User: The target is a DUF4411 domain-containing protein, possibly just one domain of it: MEKQERLFYKTIYCIDSNSLINITRYPGYPRELFPSIWNKLENMVNESELISQVEVFRELKRKEDKILEWCKQNKNMFKDINERQIKEVKNVKTKYNPNYWEMKTNDKSGHWADPWLISLSICEKTNTATIIIVTDEKNAENHIPYIANYFNIRCLNLIGFFKNIGIKC

The starting binder is a nanobody, numbered sequentially rather than by an antibody scheme: QVQLVESGGGLVQPRGSLRLSCAASGFTSEPYSWSWYRQAPGKEREMVSTIYVVLEETNYSDSVKGRFTISRDNAKNTVYLHMNSLKPEDTAVYYCNAIAPEGIPWGQGTQVTVSS

The two are predicted to dock like this:
């Protein structure tokens, strides 16, 4: 028997809106001053290793942050809603406090991306793909790390993300 | 109840033009994307064009790129497929679909026939 063919495993990072905003603010990598870091992020987007969800893009549009220009140039990272995500968001809903869910979904002033980001992460998890959510949220009830844990999805904060992809902080 | 209704199909000569319409009703929120699909006899349904509302992008299959244009009228809650330079191989039933939090509704289809 010849040597076994290696399986190629891929780590996919699924990033929330605040983490995207904080790239330029905290830890402070302005695009013009740190092109190699941004080139690495763009390569990860092109390889489908850094993704996000269309509701995150909608949040970024409403906030009108300077990261939005970069996001518009990298729109392919923002995955649109599909049938599987619609099914999984129903499972995600069951892990939220019902009153909190109702408050967030009835909020007329904004859209809430968290359940869709988690739903996308569930959908992208495969035997050959490890999913990590990038979020600075604390592990507390109704927050992304708390909800994601029910689905065995690991979270990293932004600094942990950079360390994990080999960027010194 | 969410409904999509296609219209504008018909019989047309080669190199002719048609405009298909997809009128939507019953959505509680704006759809994320709208697509046109088509199905020719004996073939599987295939994507023709998609417009992504939030991302503000359009996509076309290679077979229609440069000839077909998808557009949206927000005020009328209607999506159009402008078909130019029609060929016999464009003959199919054309379906509209949308992706929204409420689900992925489909229209009933409208027949397009291109003859010589």
């Amino acid at each position: 028997m010849e040597k076994q063919e290696r399986l190629f495993y891929k780590t996919i990072y699924c990033i929330d809106s605040n983490s995207l905003i904080n790239i330029t603010r905290y830890p402070g990598y302005p695009r013009e001053l740190f092109p190699s870091i941004w080139n690495k992020l763009e390569n990860m987007v092109n390889e489908s290793e850094l993704i996000s969800q269309v509701e995150v893009f909608r949040e970024l549009k409403r906030k009108e942050d300077k990261i939005l220009e970069w996001c518009k140039q990298n729109k392919n990272m923002f995955k649109d809603i599909n049938e599987r995500q619609i099914k999984e968001v129903k499972n995600v809903k069951t892990k939220y406090n019902p009153n909190y869910w109702e408050m967030k979904t009835n909020d007329k002033s904004g859209h809430w991306a968290d359940p869709w980001l988690i739903s996308l992460s569930i959908c992208e998890k495969t035997n050959t793909a490890t999913i990590i959510i990038v979020t600075d949220e604390k592990n507390a009830e109704n927050h992304i790390p708390y909800i994601a844990n029910y689905f065995n999805i690991r979270c990293l904060n932004l600094i942990g993300f950079f360390k994990n992809i080999g960027i010194k902080c | 109840q969410v409904q999509l209704v296609e219209s504008g199909g018909g019989l047309v000569q080669p190199r002719g033009s048609l405009r298909l319409s997809c009128a939507a009703s019953g959505f509680t929120s704006e759809p994320y994307s709208w697509s046109w699909y088509r199905q020719a006899p004996g073939k599987e349904r295939e994507m023709v064009s998609t417009i992504y509302v939030v991302l503000e992008e359009t996509n076309y299959s290679d077979s229609v790129k440069g000839r077909f244009t998808i557009s949206r009228d927000n005020a009328k809650n209607t999506v159009y497929l402008h078909m130019n330079s029609l060929k016999p191989e464009d003959t199919a039933v054309y379906y509209c679909n949308a992706i929204a939090p409420e689900g992925i509704p489909w229209g009933q289809g409208t027949q397009v026939t291109v003859s010589s």

Where is the site?

Advisor: It spans the target's helical residues V54, E55, F57, R58, K61, K75, E83, I86 and W116, and its loop residues F78, D80, I81, N82 and H111. All structures and binding changes here are computed, not measured. Each candidate is compared with the template, the best design so far.

User: The starting nanobody has no reliable placement, so its contacts are unknown. Does L55I, in CDR2, compromise predicted binding?

Advisor: Yes, it compromises it. The candidate also lacks a reliable placement, so contacts cannot explain why.

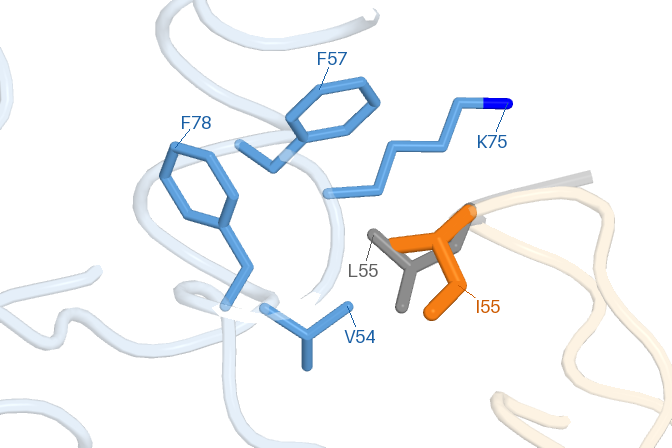
L55I near target V54, F57, K75 and F78, with the old side chain gray, the new one orange and target residues blue. In every panel, a dashed line is a polar contact in that particular model; only those that persist from model to model count as bonds in the text.

User: Should I prioritize V54S+A100D, in CDR2 and CDR3, where contacts are likewise unknown?

Advisor: No, deprioritize it; predicted binding falls. Both edits add polarity, but with the complex still uncertain, neither can be singled out.

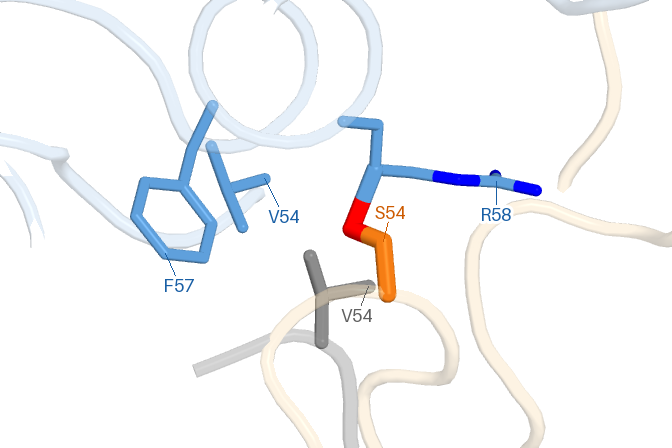
V54S near target V54, F57 and R58.

User: Still without known contacts, which way does S33N+A100S, in CDR1 and CDR3, shift affinity?

Advisor: Upward; affinity likely rises, and this becomes the template. The nanobody now settles into place, with N33 grazing target D80 and I81, and S100 grazing target I86. These light contacts don't reveal which edit matters.

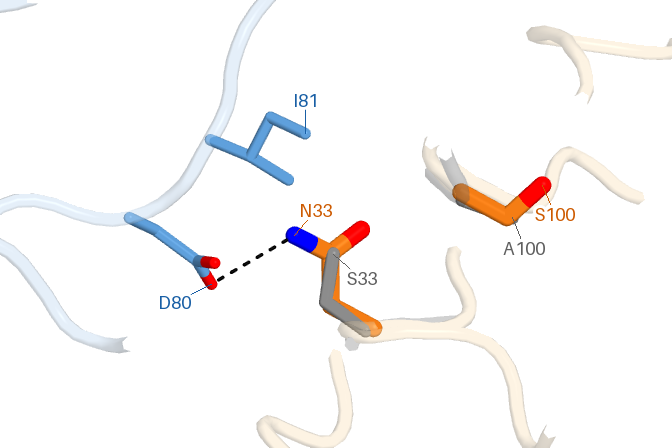
S33N+A100S, with target D80 and I81.

User: Binder Y32, in CDR1, lies against target V54, E55 and I81 and hydrogen-bonds to E55. Is Y32F tolerated?

Advisor: No, predicted affinity is lost, and the placement becomes uncertain. Phenylalanine keeps the ring but lacks the hydroxyl, so losing the E55 bond is a plausible cause.

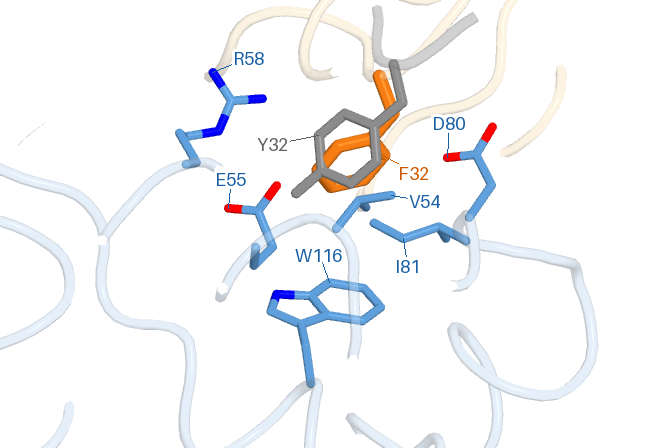
Y32F among target V54, E55, R58 and I81.

User: Binder V54 rests against target V54 and R58. Would V54G make the complex more or less stable?

Advisor: Much less stable, by prediction, with no dependable binding position. Glycine probably removes nonpolar contact with the target's valine and arginine stem, and may loosen CDR2.

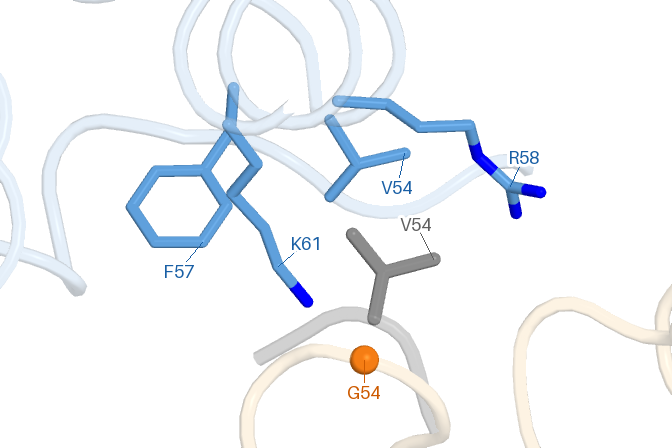
V54G laid onto the template's pose, near target V54, F57 and R58.

User: Binder I104, in CDR3, contacts target E83 and I86. Comment on whether I104L favours or disfavours binding.

Advisor: It disfavours predicted binding, and the model cannot place the candidate reliably. Leucine is the same size but branches farther from the backbone, suggesting that shape matters here.

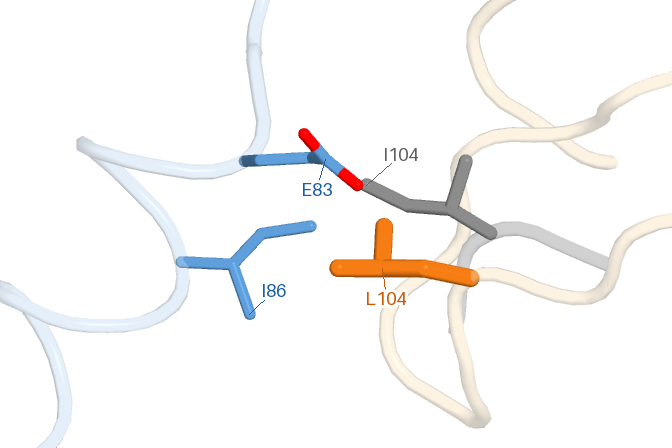
I104L beside target E83 and I86.

User: Binder L55 touches target V54 and F57, and its backbone hydrogen-bonds to target K75. Binder I104 still meets E83 and I86. Does L55R+I104V compromise binding?

Advisor: Yes, predicted binding weakens and the placement is unsettled. Arginine brings charge to a nonpolar patch near a lysine, while valine shortens the CDR3 contact. Either could be responsible.

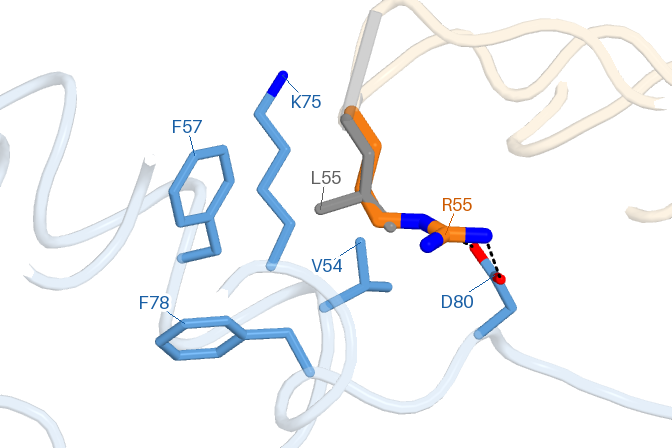
L55R near target V54, F57 and K75.

User: Binder Y52, in CDR2, leans on target D80, and I104 on target E83 and I86. Should I prioritize Y52F+I104L?

Advisor: No, deprioritize it; predicted binding falls, with no trustworthy placement. I104L is unfavourable alone and could account for this, so the pair says little about Y52F.

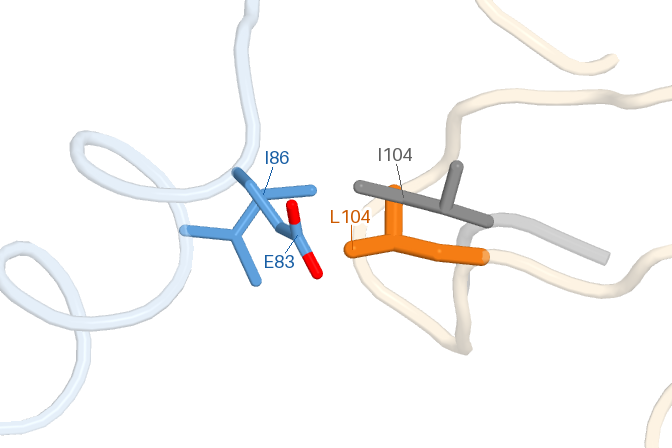
I104L with target E83 and I86.

User: Which way does Y52F alone, at that same D80 contact, shift affinity?

Advisor: Upward; affinity likely rises, so F52 enters the template. It only brushes target D80, and contacts don't explain the gain. The hydroxyl seems dispensable, and the previous pair's loss now points to I104L.

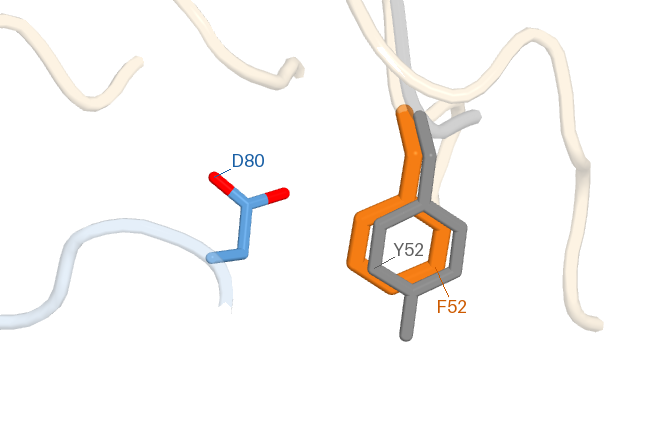
Y52F beside target D80.

User: Binder P101, in CDR3, sits against target I81 and W116. Is P101L tolerated?

Advisor: Yes, and predicted affinity even improves, so it is carried forward. L101 lies against W116, and binder N33 gains a hydrogen bond to target D80. Leucine may suit the tryptophan's broad face, or removing proline may let the loop settle differently.

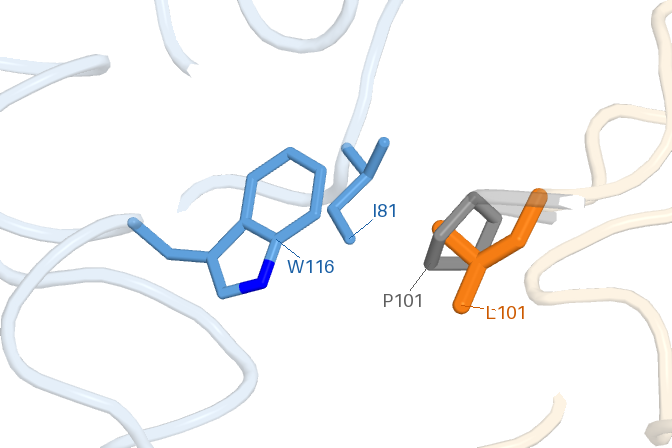
P101L near target I81 and W116.

User: With binder N33 hydrogen-bonded to target D80, would N33A make the complex more or less stable?

Advisor: Much less stable in the model, which loses any clear placement. Alanine's methyl cannot donate that bond, suggesting the amide helps anchor the nanobody.

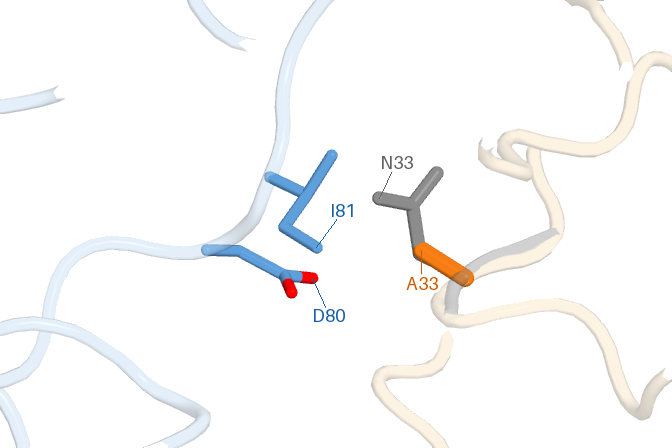
N33A laid onto the template's pose, beside target D80 and I81.

User: In CDR2, binder V54 contacts target V54 and R58, and binder E57 contacts target K75. Does V54I+E57T favour or disfavour binding?

Advisor: It favours predicted binding and becomes the template. I54 keeps both partners, while T57 only skims K75. Binder N33 gains a hydrogen bond to target I81's backbone, and binder Y32 stops resting on target V54 and E55. Extra nonpolar bulk at 54 may help, consistent with the glycine result, but neither edit is isolated.

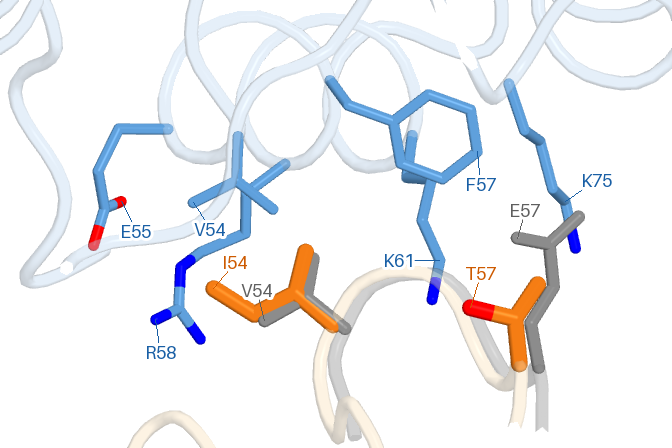
V54I+E57T, with target V54, R58 and K75.

User: Binder Y32 now rests on target I81. Does Y32R compromise binding?

Advisor: Yes, by prediction it does. R32 touches target E55, R58 and I81 and forms a salt bridge with E55, but brings its positive charge close to R58. Despite added contacts elsewhere, binder N33 loses its bond to I81's backbone. Repulsion and that loss may outweigh the salt bridge.

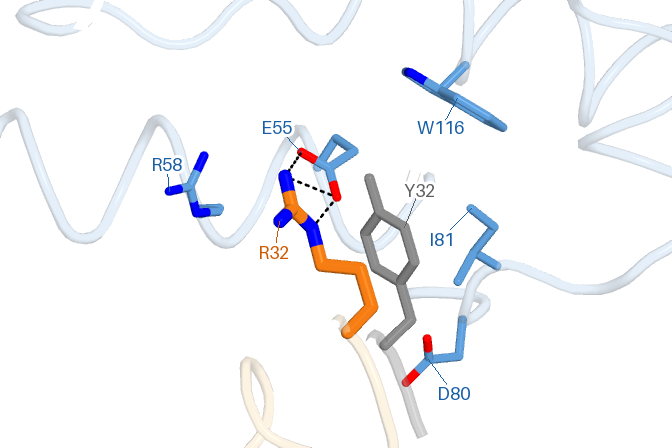
Y32R among target E55, R58 and I81.

User: Binder S29 and P31, in CDR1, make no lasting target contact. Should I prioritize S29G+P31I?

Advisor: Yes, prioritize it; predicted binding rises, and both edits join the template. Neither new residue touches the target consistently, but binder E30, between them, gains a salt bridge with target R58 while also nearing the like-charged E55. Binder L101 also reaches target I86. Adding glycine and removing proline may let CDR1 reposition E30.

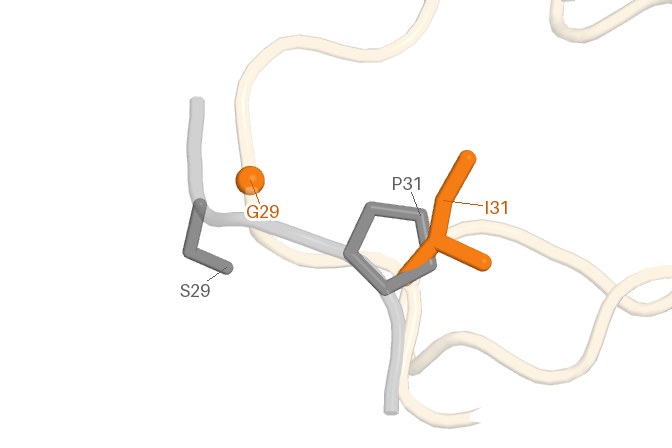
S29G+P31I, with no target residue close enough to draw.

User: Binder Y32 rests on target I81, and binder T57 skims target K75. Which way does Y32R+T57Y shift affinity?

Advisor: Downward; affinity likely drops sharply. R32 again pairs with target E55 and crowds R58, while Y57 lies against K75. Some contacts form elsewhere, but binder N33 loses its bond to target I81's backbone, and binder F52 leaves target D80. Y32R probably contributes, though the template has changed since it appeared alone, so T57Y's share is unclear.

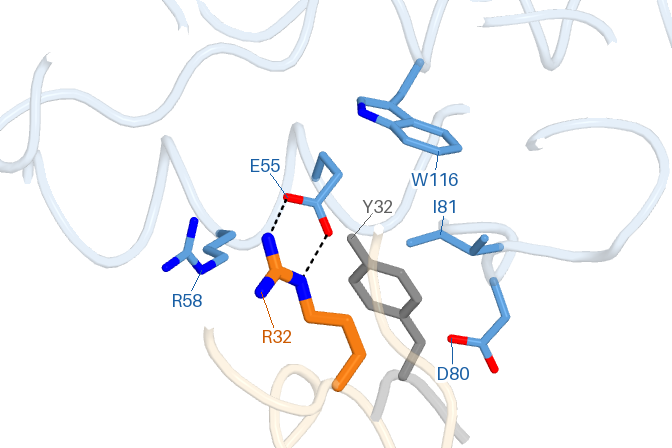
Y32R near target E55, R58 and I81.

User: Binder N33 hydrogen-bonds to target D80 and the backbone of target I81. Is N33G tolerated?

Advisor: No, predicted affinity is lost. G33 makes no lasting contact, and binder L55 loses its backbone bond to target K75. Binder Y32 reaches target W116 and binder T57 bonds to D80, apparently without compensating. As with alanine, the missing amide is the likely cause.

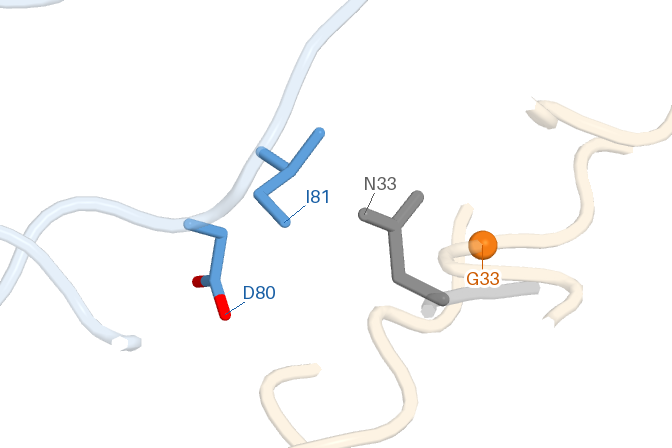
N33G beside target D80 and I81.

User: Which design is best overall?

Advisor: The template carrying S29G+P31I+S33N+Y52F+V54I+E57T+A100S+P101L is predicted to bind far better than the start, with a confidently modelled interface: QVQLVESGGGLVQPRGSLRLSCAASGFTGEIYNWSWYRQAPGKEREMVSTIFVILETTNYSDSVKGRFTISRDNAKNTVYLHMNSLKPEDTAVYYCNAISLEGIPWGQGTQVTVSS

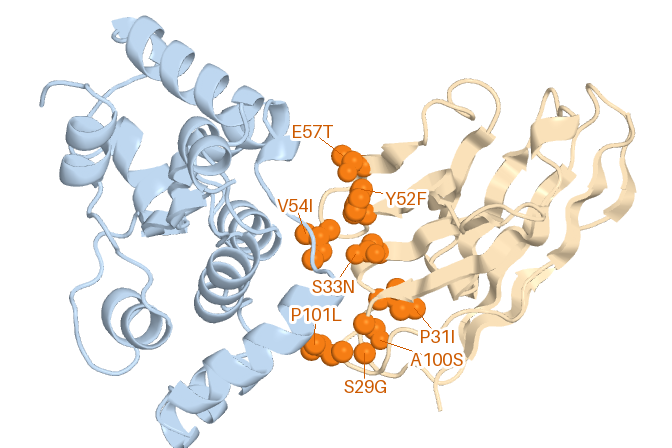
The final complex, with the target pale blue, the binder pale orange and side chains that differ from the start as orange spheres.

User: What does this target want from a binder?

Advisor: The predictions favour a few polar anchors amid well-fitted nonpolar side chains. In CDR1, they favour N33's amide for target D80 and I81's backbone, tyrosine at 32 against I81, and a loop that lets acidic E30 reach target R58.

In CDR2, they favour phenylalanine at 52 beside target D80, a branched nonpolar residue at 54 against target V54 and R58, and leucine at 55 against target V54 and F57, its backbone bonding to K75.

In CDR3, they favour leucine at 101 against target I86 and W116, and isoleucine at 104 against target E83. Binder I99 contacts target I81 and N82, but no candidate varies it.

They argue against alanine or glycine at 33, glycine at 54, and arginine or phenylalanine at 32. Even swapping leucine and isoleucine at 55 or 104 lowers predicted binding, so matching size and hydrophobicity appears insufficient without matching shape.